The starting design is a 72-residue minibinder that lays two helices against its target, a PhnB-like domain-containing protein. The structures and effects described here come from a computational model and have not been checked by experiment.

Target sequence: MKIVTSLSFPGTCREAFDFYARALGGRITTTLTYGEAPPEMPVPDQIRDWLMHCWLEVGDQALMGSDMHPDYTPDMHRPKDGFDVTLHAADVDEGRRLFEALADGGEVRMPFAESFWSPGFGGLTDRFGVPWMVNVVAGPDWKPAHERASEA

Starting design: DDDDDDDDEEEKAALKARLMKKFAKVLDKYLENNFGGMPEDERAGVSASMMSRFSNVLDYLLDNDPDAFLDL

Predicted starting complex, target first:
């Protein structure tokens, strides 16, 4: 069994997934437009060039994306709520790079910073409305700043 | 039988189900022809996306252009 997040967009899936490929260091391996679908599927002309499917590989993980016209499913593209896509970065430099890349054109909900419990943590909603958290995985010897300051 | 909204919704649902079955029958062949070298997990993802998006497109078309399906 594998978990793969599938994200929906109102015609902006190609732009969003190009952005994620750059930000995450991934590769888009598959796209399918509505116009490329089998002729048995009647497709409105206005969405023929929109993505019916997009697959982004990031290491051994993936994201799925697609477009749906807002008039077809008016509630599908409301602000997403009750979840985040969380990235666990290996170090602070990677975590900050990921956070700043994803936050470009979006909204920072919690600035990326060291906290009592993490070397780096932040939350954002990107320019396409997808909520993210970026966390740095603490090494076994990591201590929060107040413990390091008392020892220095 | 022309003006009964409840019967119309049942007919639309039955037509949609028939169209979705027809599409599913051709989908595996289509994916083999166009995405045949794809890992099985990724191919399953394409299949899921196509079926889900087609379902939404059909909902819209059946409500807004039902004459497109008179031959079915």
């Amino acid at each position: 069994m594998k978990i793969v997040t599938s994200l929906s967009f109102p015609g902006t899936c190609r732009e969003a997934f190009d952005f994620y490929a750059r930000a995450l260091g991934g590769r888009i391996t598959t796209t399918l437009t509505y116009g490329e679908a089998p002729p048995e599927m009647p497709v409105p002309d206005q969405i023929r060039d929109w993505l019916m499917h997009c697959w982004l590989e990031v290491g051994d993980q993936a994201l799925m994306g697609s477009d749906m016209h807002p008039d077809y499913t008016p509630d599908m593209h409301r602000p997403k709520d009750g979840f985040d896509v969380t990235l666990h970065a290996a170090d602070v430099d990677e975590g900050r790079r990921l956070f700043e890349a994803l936050a470009d054109g979006g909204e920072v909900r919690m600035p990326f910073a060291e906290s009592f419990w993490s070397p780096g943590f932040g939350g954002l909603t990107d320019r396409f409305g997808v909520p993210w958290m970026v966390n740095v995985v603490a090494g076994p010897d990591w201590k929060p700043a107040h413990e390091r300051a008392s020892e220095a | 039988d022309d003006d009964d909204d409840d019967d119309d919704e049942e007919e639309k649902a039955a037509l949609k189900a028939r169209l979705m079955k027809k599409f599913a029958k051709v989908l595996d062949k289509y994916l083999e022809n166009n995405f045949g070298g794809m890992p099985e997990d990724e191919r399953a993802g394409v299949s899921a996306s196509m079926m889900s998006r087609f379902s939404n497109v059909l909902d819209y078309l059946l409500d807004n252009d039902p004459d497109a399906f008179l031959d079915l």

The binder's second helix makes most of the contacts. Its early residues cross the target's strands near Thr30, His53 and Trp55, its central Arg53 reaches target Tyr34 and Ser66, and its far end meets target Pro42 and Tyr72. The first helix lies along the target loop bearing Pro38 and Glu40.

## Variant 1: V46L

V46L lengthens a second-helix valine that rests against target His53. The predicted effect is positive, and this becomes the working design. Leucine keeps the histidine contact and also reaches target Leu32. Its extra carbon probably buries more nonpolar surface on the strands, and leucine generally suits a helix better than valine.

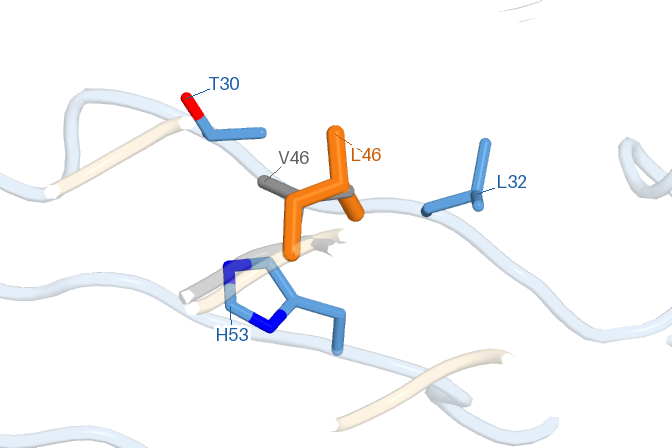
V46L beside target Thr30, Leu32 and His53, with the old side chain gray, the new one orange and target residues blue. Throughout, dashed lines are the polar contacts of just the one model drawn; only those that persist from model to model count as bonds in the text.

## Variant 2: M50F, Y60Q, L61F

All three edits fall in the second helix, where Met50 touches target Leu32 and Met52, Tyr60 touches target Tyr72, and Leu61 touches target Pro42 and Pro44. Together they have a strongly negative predicted effect.

Phe50 trades target Leu32 for Tyr34 and Met41, while the other two keep their partners. Hydrogen bonds rearrange elsewhere, with binder Ser49 losing target His53. A rigid ring at 50 may shift the helix, though that edit is not tested alone.

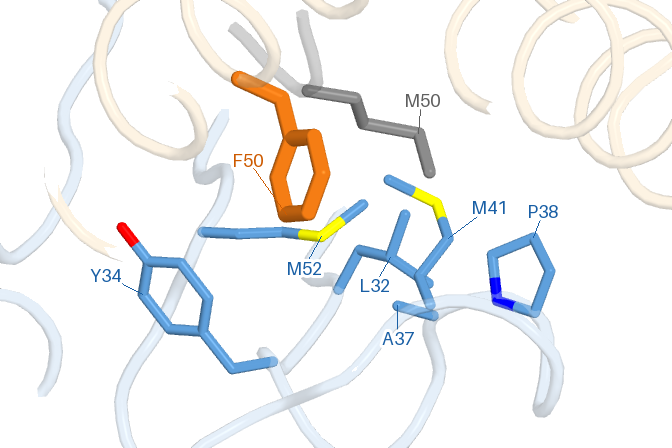
M50F among target Leu32, Tyr34, Met41 and Met52.

## Variant 3: R53E, N56V

Binder Arg53 hydrogen-bonds to target Ser66 and lies against Tyr34, Met52, Met68 and Met76, while binder Asn56 meets target Met68 and Thr73. Replacing both is predicted to have a negative effect.

Glu53 hydrogen-bonds to target Tyr34 and Ser66 but misses Met76, and Val56 adds target Tyr72. Burying a carboxylate among methionines may cost more than those hydrogen bonds return.

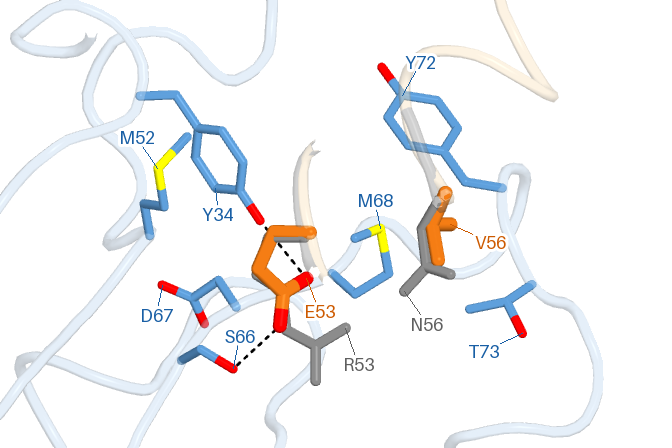
R53E and N56V near target Tyr34, Ser66, Met68 and Tyr72.

## Variant 4: F23Y, R53P, F69V

Proline replaces Arg53 in its site by target Tyr34 and Ser66. The other edits change Phe23, which covers target Glu40, Met41 and Pro42, and Phe69, which also touches Pro42. The prediction is negative.

Tyr23 and Val69 keep those contacts, but Pro53 touches only target Ser66, and binder Leu46 loses target Leu32. Proline is the likeliest cause, since it lacks the backbone NH needed in mid-helix.

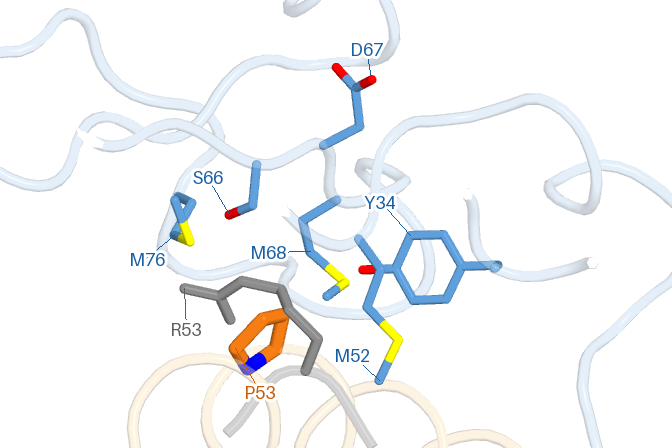
R53P with target Tyr34, Met52, Ser66 and Met68.

## Variant 5: R53Q, L61Y

R53Q removes the charge facing target Tyr34 and Ser66, and L61Y puts a ring where leucine touches target Pro42 and Pro44. The pair has a large negative effect in the model.

Gln53 hydrogen-bonds to target Tyr34 and Ser66, and Tyr61 keeps both prolines. However, binder Phe23, Asn56 and Val57 lose target Pro42, Thr73 and Pro44, respectively. The bulkier tyrosine may disturb its neighbours, but the contacts do not explain so large a drop.

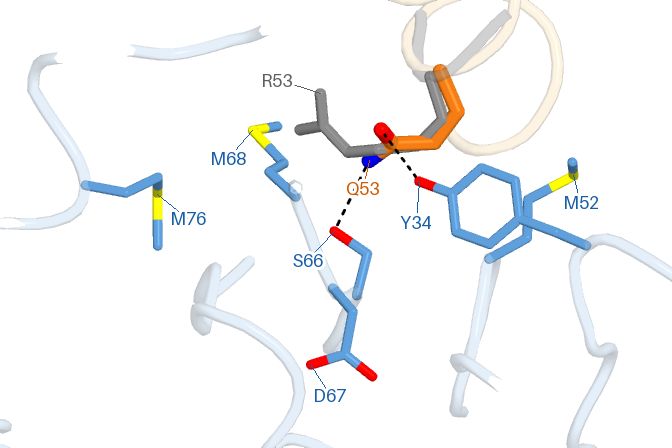
R53Q near target Tyr34, Met52, Ser66 and Met68.

## Variant 6: D41G, R53M

Binder Asp41 forms a salt bridge with target Lys2, and Arg53 supplies the hydrogen bond to target Ser66. With glycine and methionine in their places, the predicted effect is strongly negative.

Gly41 has no lasting contact, and Met53 touches only target Tyr34. The binder's hydrogen bonds to target Thr29 and His53 also disappear. Removing two polar anchors probably loosens the helix, and glycine's flexibility may add to that.

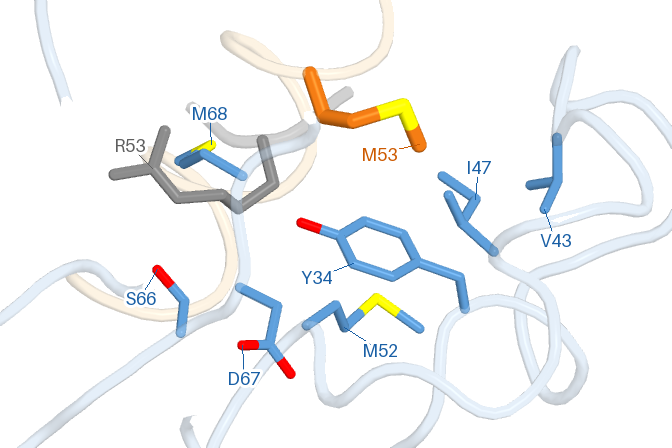
R53M with target Tyr34, Met52, Ser66 and Met68.

## Variant 7: Y30F, E42Q, R53N

Binder Tyr30 touches target Pro38 and hydrogen-bonds to the backbone of Glu36. Binder Glu42 hydrogen-bonds to target Thr29 and Thr30 and rests on Trp55, close to the like charge of Glu57. Arg53 again occupies the site by target Ser66. Changing all three gives a positive predicted effect, and the edits enter the working design.

Phe30 gives up its hydrogen bond but gains target Leu32. Gln42 hydrogen-bonds to target Thr29 and Glu57, plausibly turning repulsion into attraction. Asn53 keeps the bond to target Ser66 and adds one to the backbone of Met52, which the longer glutamine and glutamate do not make. The credit cannot be divided among the three.

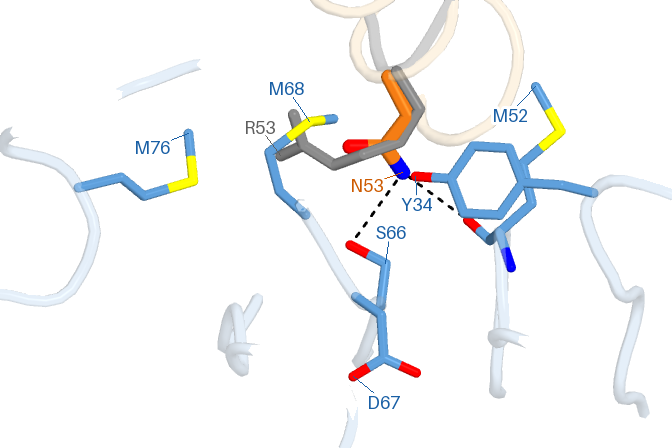
R53N beside target Tyr34, Met52, Ser66 and Met68.

## Variant 8: D41E, F54M

D41E lengthens the acid paired with target Lys2, and F54M replaces a ring lying against target Met41 and Pro42. The effect is predicted to be positive, so both are carried forward.

Glu41 keeps the salt bridge and now also lies along target Lys2 and Trp55. Met54 adds target Met52, and binder Met50 gains target Met41. Longer reach at 41 and a more adaptable chain at 54 may each improve the fit.

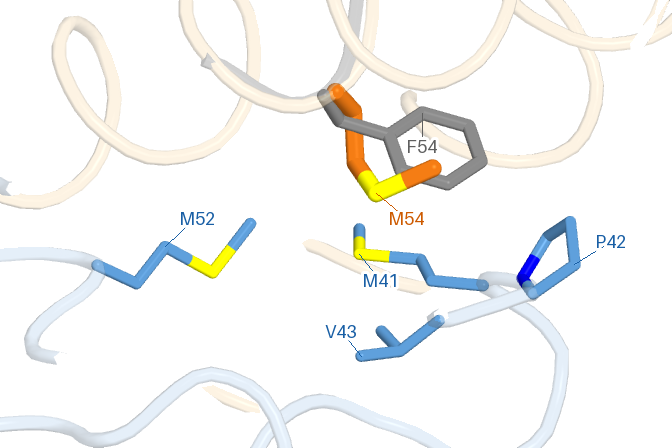
F54M against target Met41, Pro42 and Met52.

## Variant 9: L27T, N34K

In the first helix, Leu27 only grazes target Met41, and Asn34 has no consistent partner. The predicted effect of changing them is neutral, leaving the working design as it is. Thr27 still grazes target Met41, Lys34 brushes target Leu32 and Glu36, and binder Phe23 loses target Glu40. Both positions seem too peripheral to matter much.

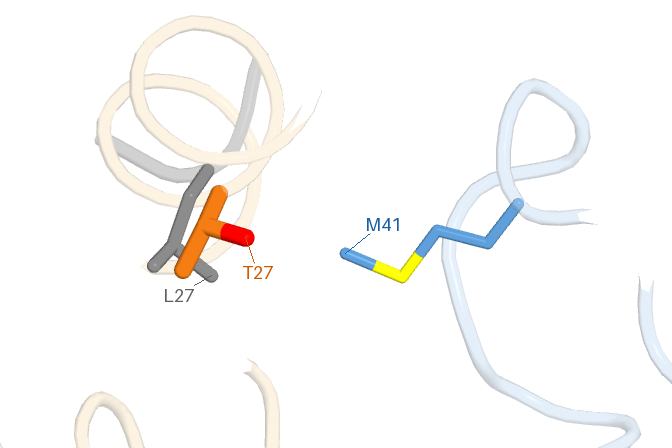
L27T next to target Met41.

## Variant 10: E41A, M50I

Binder Glu41 engages target Lys2 and Trp55, while Met50 sits among target Leu32, Pro38, Met41 and Met52. Shortening both has a negative predicted effect.

Ala41 loses its partners, Ile50 keeps only target Met52, and binder Gln42 loses its hydrogen bonds. Either the missing salt bridge or the branched isoleucine's poorer reach could be responsible.

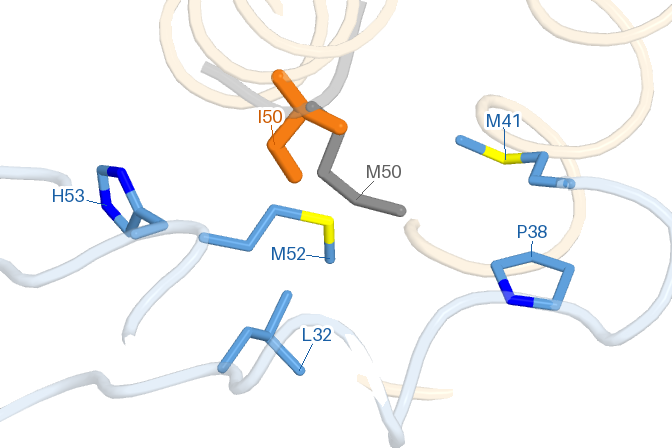
M50I among target Leu32, Pro38, Met41 and Met52.

## Variant 11: M38L

Met38, in the loop between the binder's helices, rests against target Thr30. Leucine there is neutral in the prediction and is not kept. It makes only a glancing contact with the threonine, suggesting that this interaction contributes little.

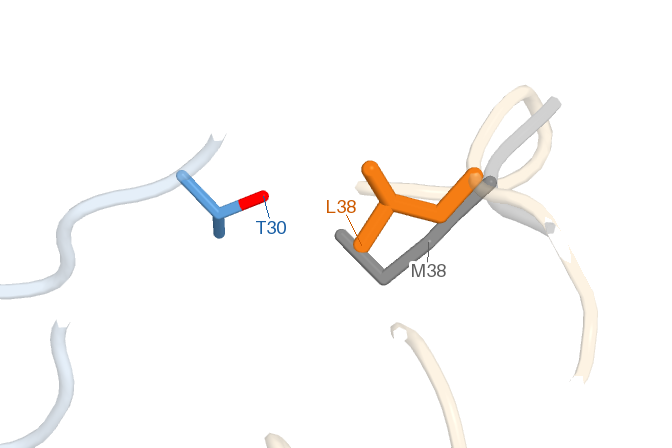
M38L beside target Thr30.

## Variant 12: M38L, D63N

The same edit by target Thr30 is paired with D63N, at a second-helix position with no regular target contact. Again the predicted effect is neutral, and neither is adopted. Leu38 skims the threonine and Asn63 finds no partner, so the charge at 63 appears unimportant.

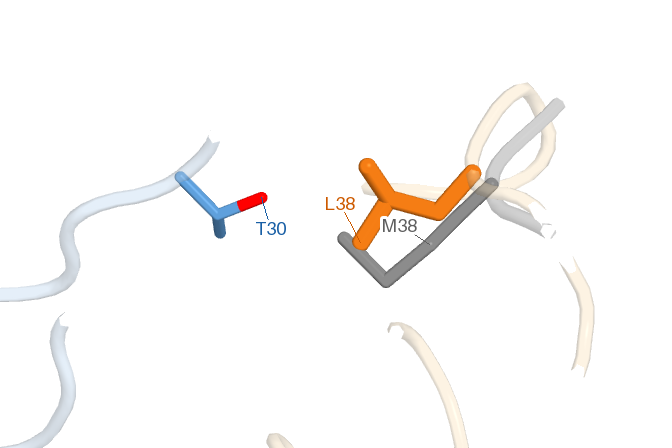
M38L near target Thr30.

## Variant 13: V26I, N56I

Isoleucine replaces both Val26, which touches target Pro38 and Glu40, and Asn56, which touches target Met68 and Thr73. The model gives a neutral result, and the working design stays.

Ile26 keeps its partners and Ile56 adds target Tyr72, but binder Phe23 loses target Glu40 and binder Met54 loses target Met52. Gains and losses may cancel.

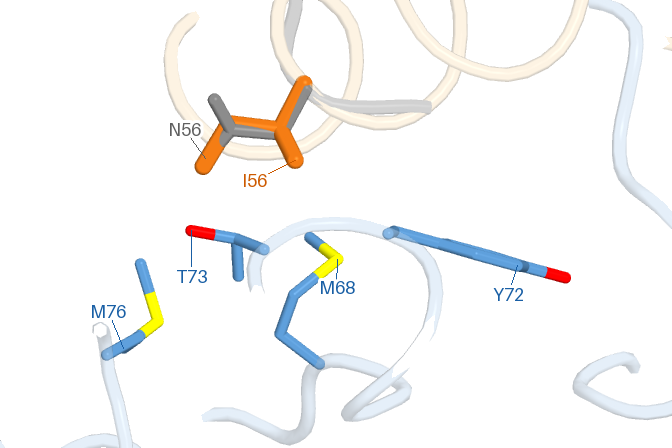
N56I near target Met68, Tyr72 and Thr73.

## Variant 14: V26I, L27T

These first-helix edits change Val26, against target Pro38 and Glu40, and Leu27, at the fringe of target Met41. Their predicted effect is neutral, so neither is retained. The new residues have the same partners, while binder Phe23 and Leu61 lose target Glu40 and Pro44, respectively. This edge seems to tolerate modest changes in size.

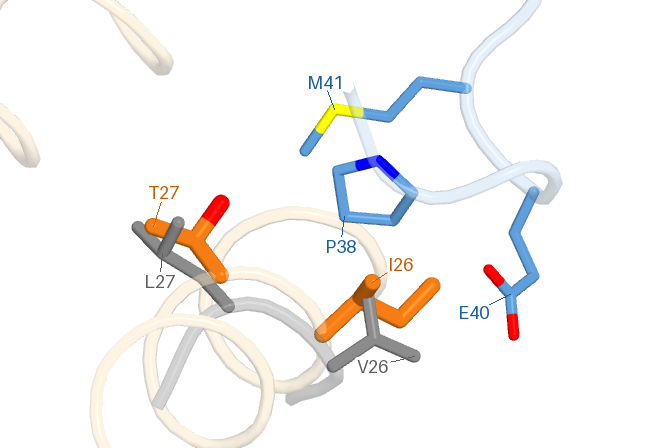
V26I and L27T along target Pro38, Glu40 and Met41.

## Variant 15: L27I, M50R, F69Y

Binder Leu27 brushes target Met41, Met50 fills the space between target Leu32, Pro38, Met41 and Met52, and Phe69 touches target Pro42. A strongly negative effect is predicted for the three edits.

Ile27 meets target Met41 more firmly and Tyr69 keeps Pro42, but Arg50 retains just a faint contact with target Met52. Binder Met54 also loses target Pro42 and Met52. The likeliest explanation is that a charged group cannot settle into this nonpolar pocket.

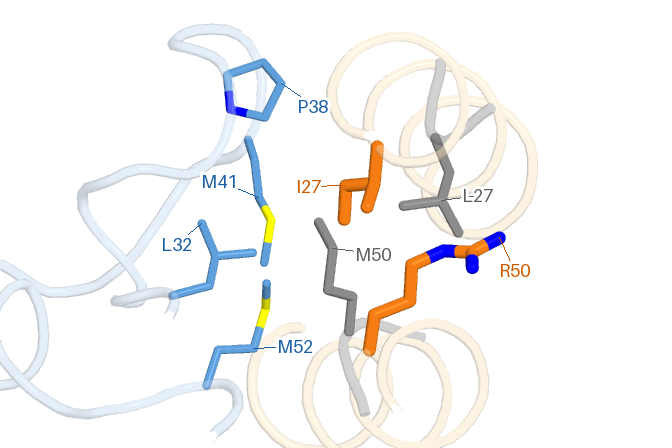
M50R and L27I with target Leu32, Pro38, Met41 and Met52.

## Variant 16: V26I

On its own, V26I adds one carbon to the residue facing target Pro38 and Glu40. The predicted effect is neutral, and valine stays. Isoleucine finds no new partner, and binder Phe23, Met50 and Met54 each lose some contact, so the added bulk apparently offers nothing.

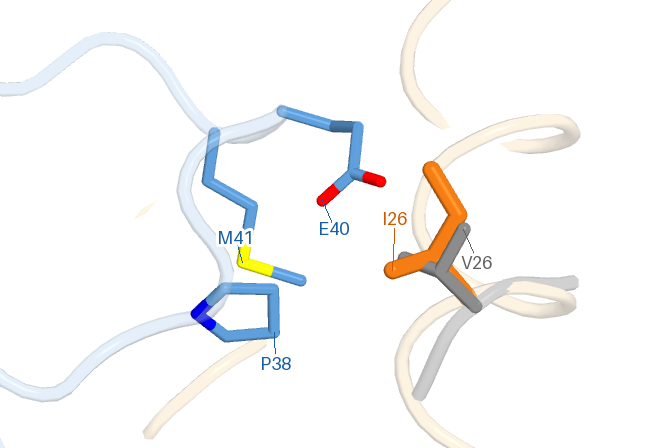
V26I against target Pro38 and Glu40.

## Variant 17: V26Y, N53Y

Tyrosine replaces Val26, by target Pro38 and Glu40, and Asn53, which hydrogen-bonds to target Ser66 and the Met52 backbone. Here the predicted effect is negative.

Tyr26 loses target Pro38. Tyr53 reaches target Met41 and Tyr72 and hydrogen-bonds to the backbone of Pro42, but gives up both of asparagine's bonds. Its ring is probably too large to sit where the small amide does.

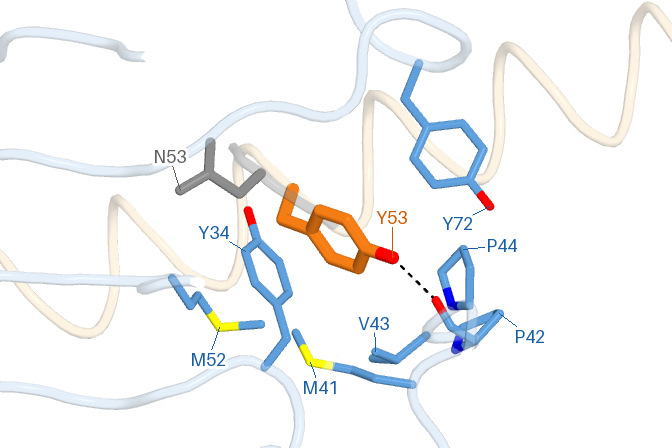
N53Y among target Tyr34, Met41, Pro42, Met52 and Tyr72.

## The resulting design

The best design is variant 8, carrying Y30F, D41E, E42Q, V46L, R53N and F54M. Its predicted effect relative to the start is strongly positive, and the interface is modelled with confidence.

Final sequence: DDDDDDDDEEEKAALKARLMKKFAKVLDKFLENNFGGMPEEQRAGLSASMMSNMSNVLDYLLDNDPDAFLDL

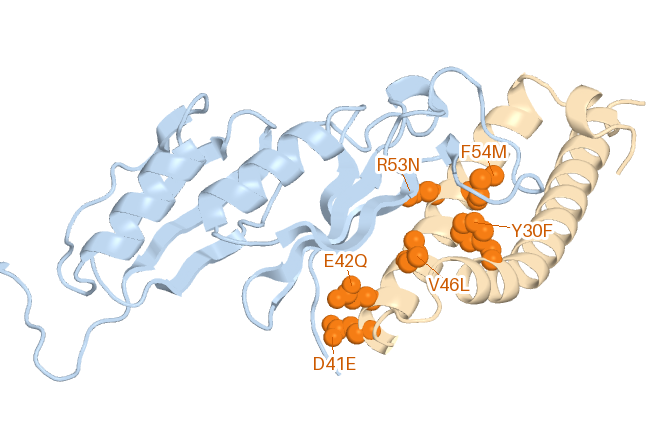
The final complex, with the target pale blue, the binder pale orange and side chains that differ from the start as orange spheres.

## What the target wants

The predictions favor a nonpolar core over target Leu32, Pro38, Met41, Pro42 and Met52, supplied by leucine at binder position 46, flexible methionines at 50 and 54, and phenylalanine at 30. Of these choices, only Leu46 is supported by a single edit.

Around that core they favor polar side chains of suitable length: glutamate at binder position 41 for target Lys2, neutral glutamine at 42 beside target Glu57, and asparagine at 53 for target Ser66 and the Met52 backbone. Binder positions 27, 34, 38, 56 and 63 tolerate the changes seen in the neutral variants, and 26 accepts valine or isoleucine.

Judging from combined edits, the predictions argue against a ring, branch or charge at 50, removing the acid at 41, aromatic residues at 61, and proline, tyrosine, methionine, glutamate or glutamine at 53.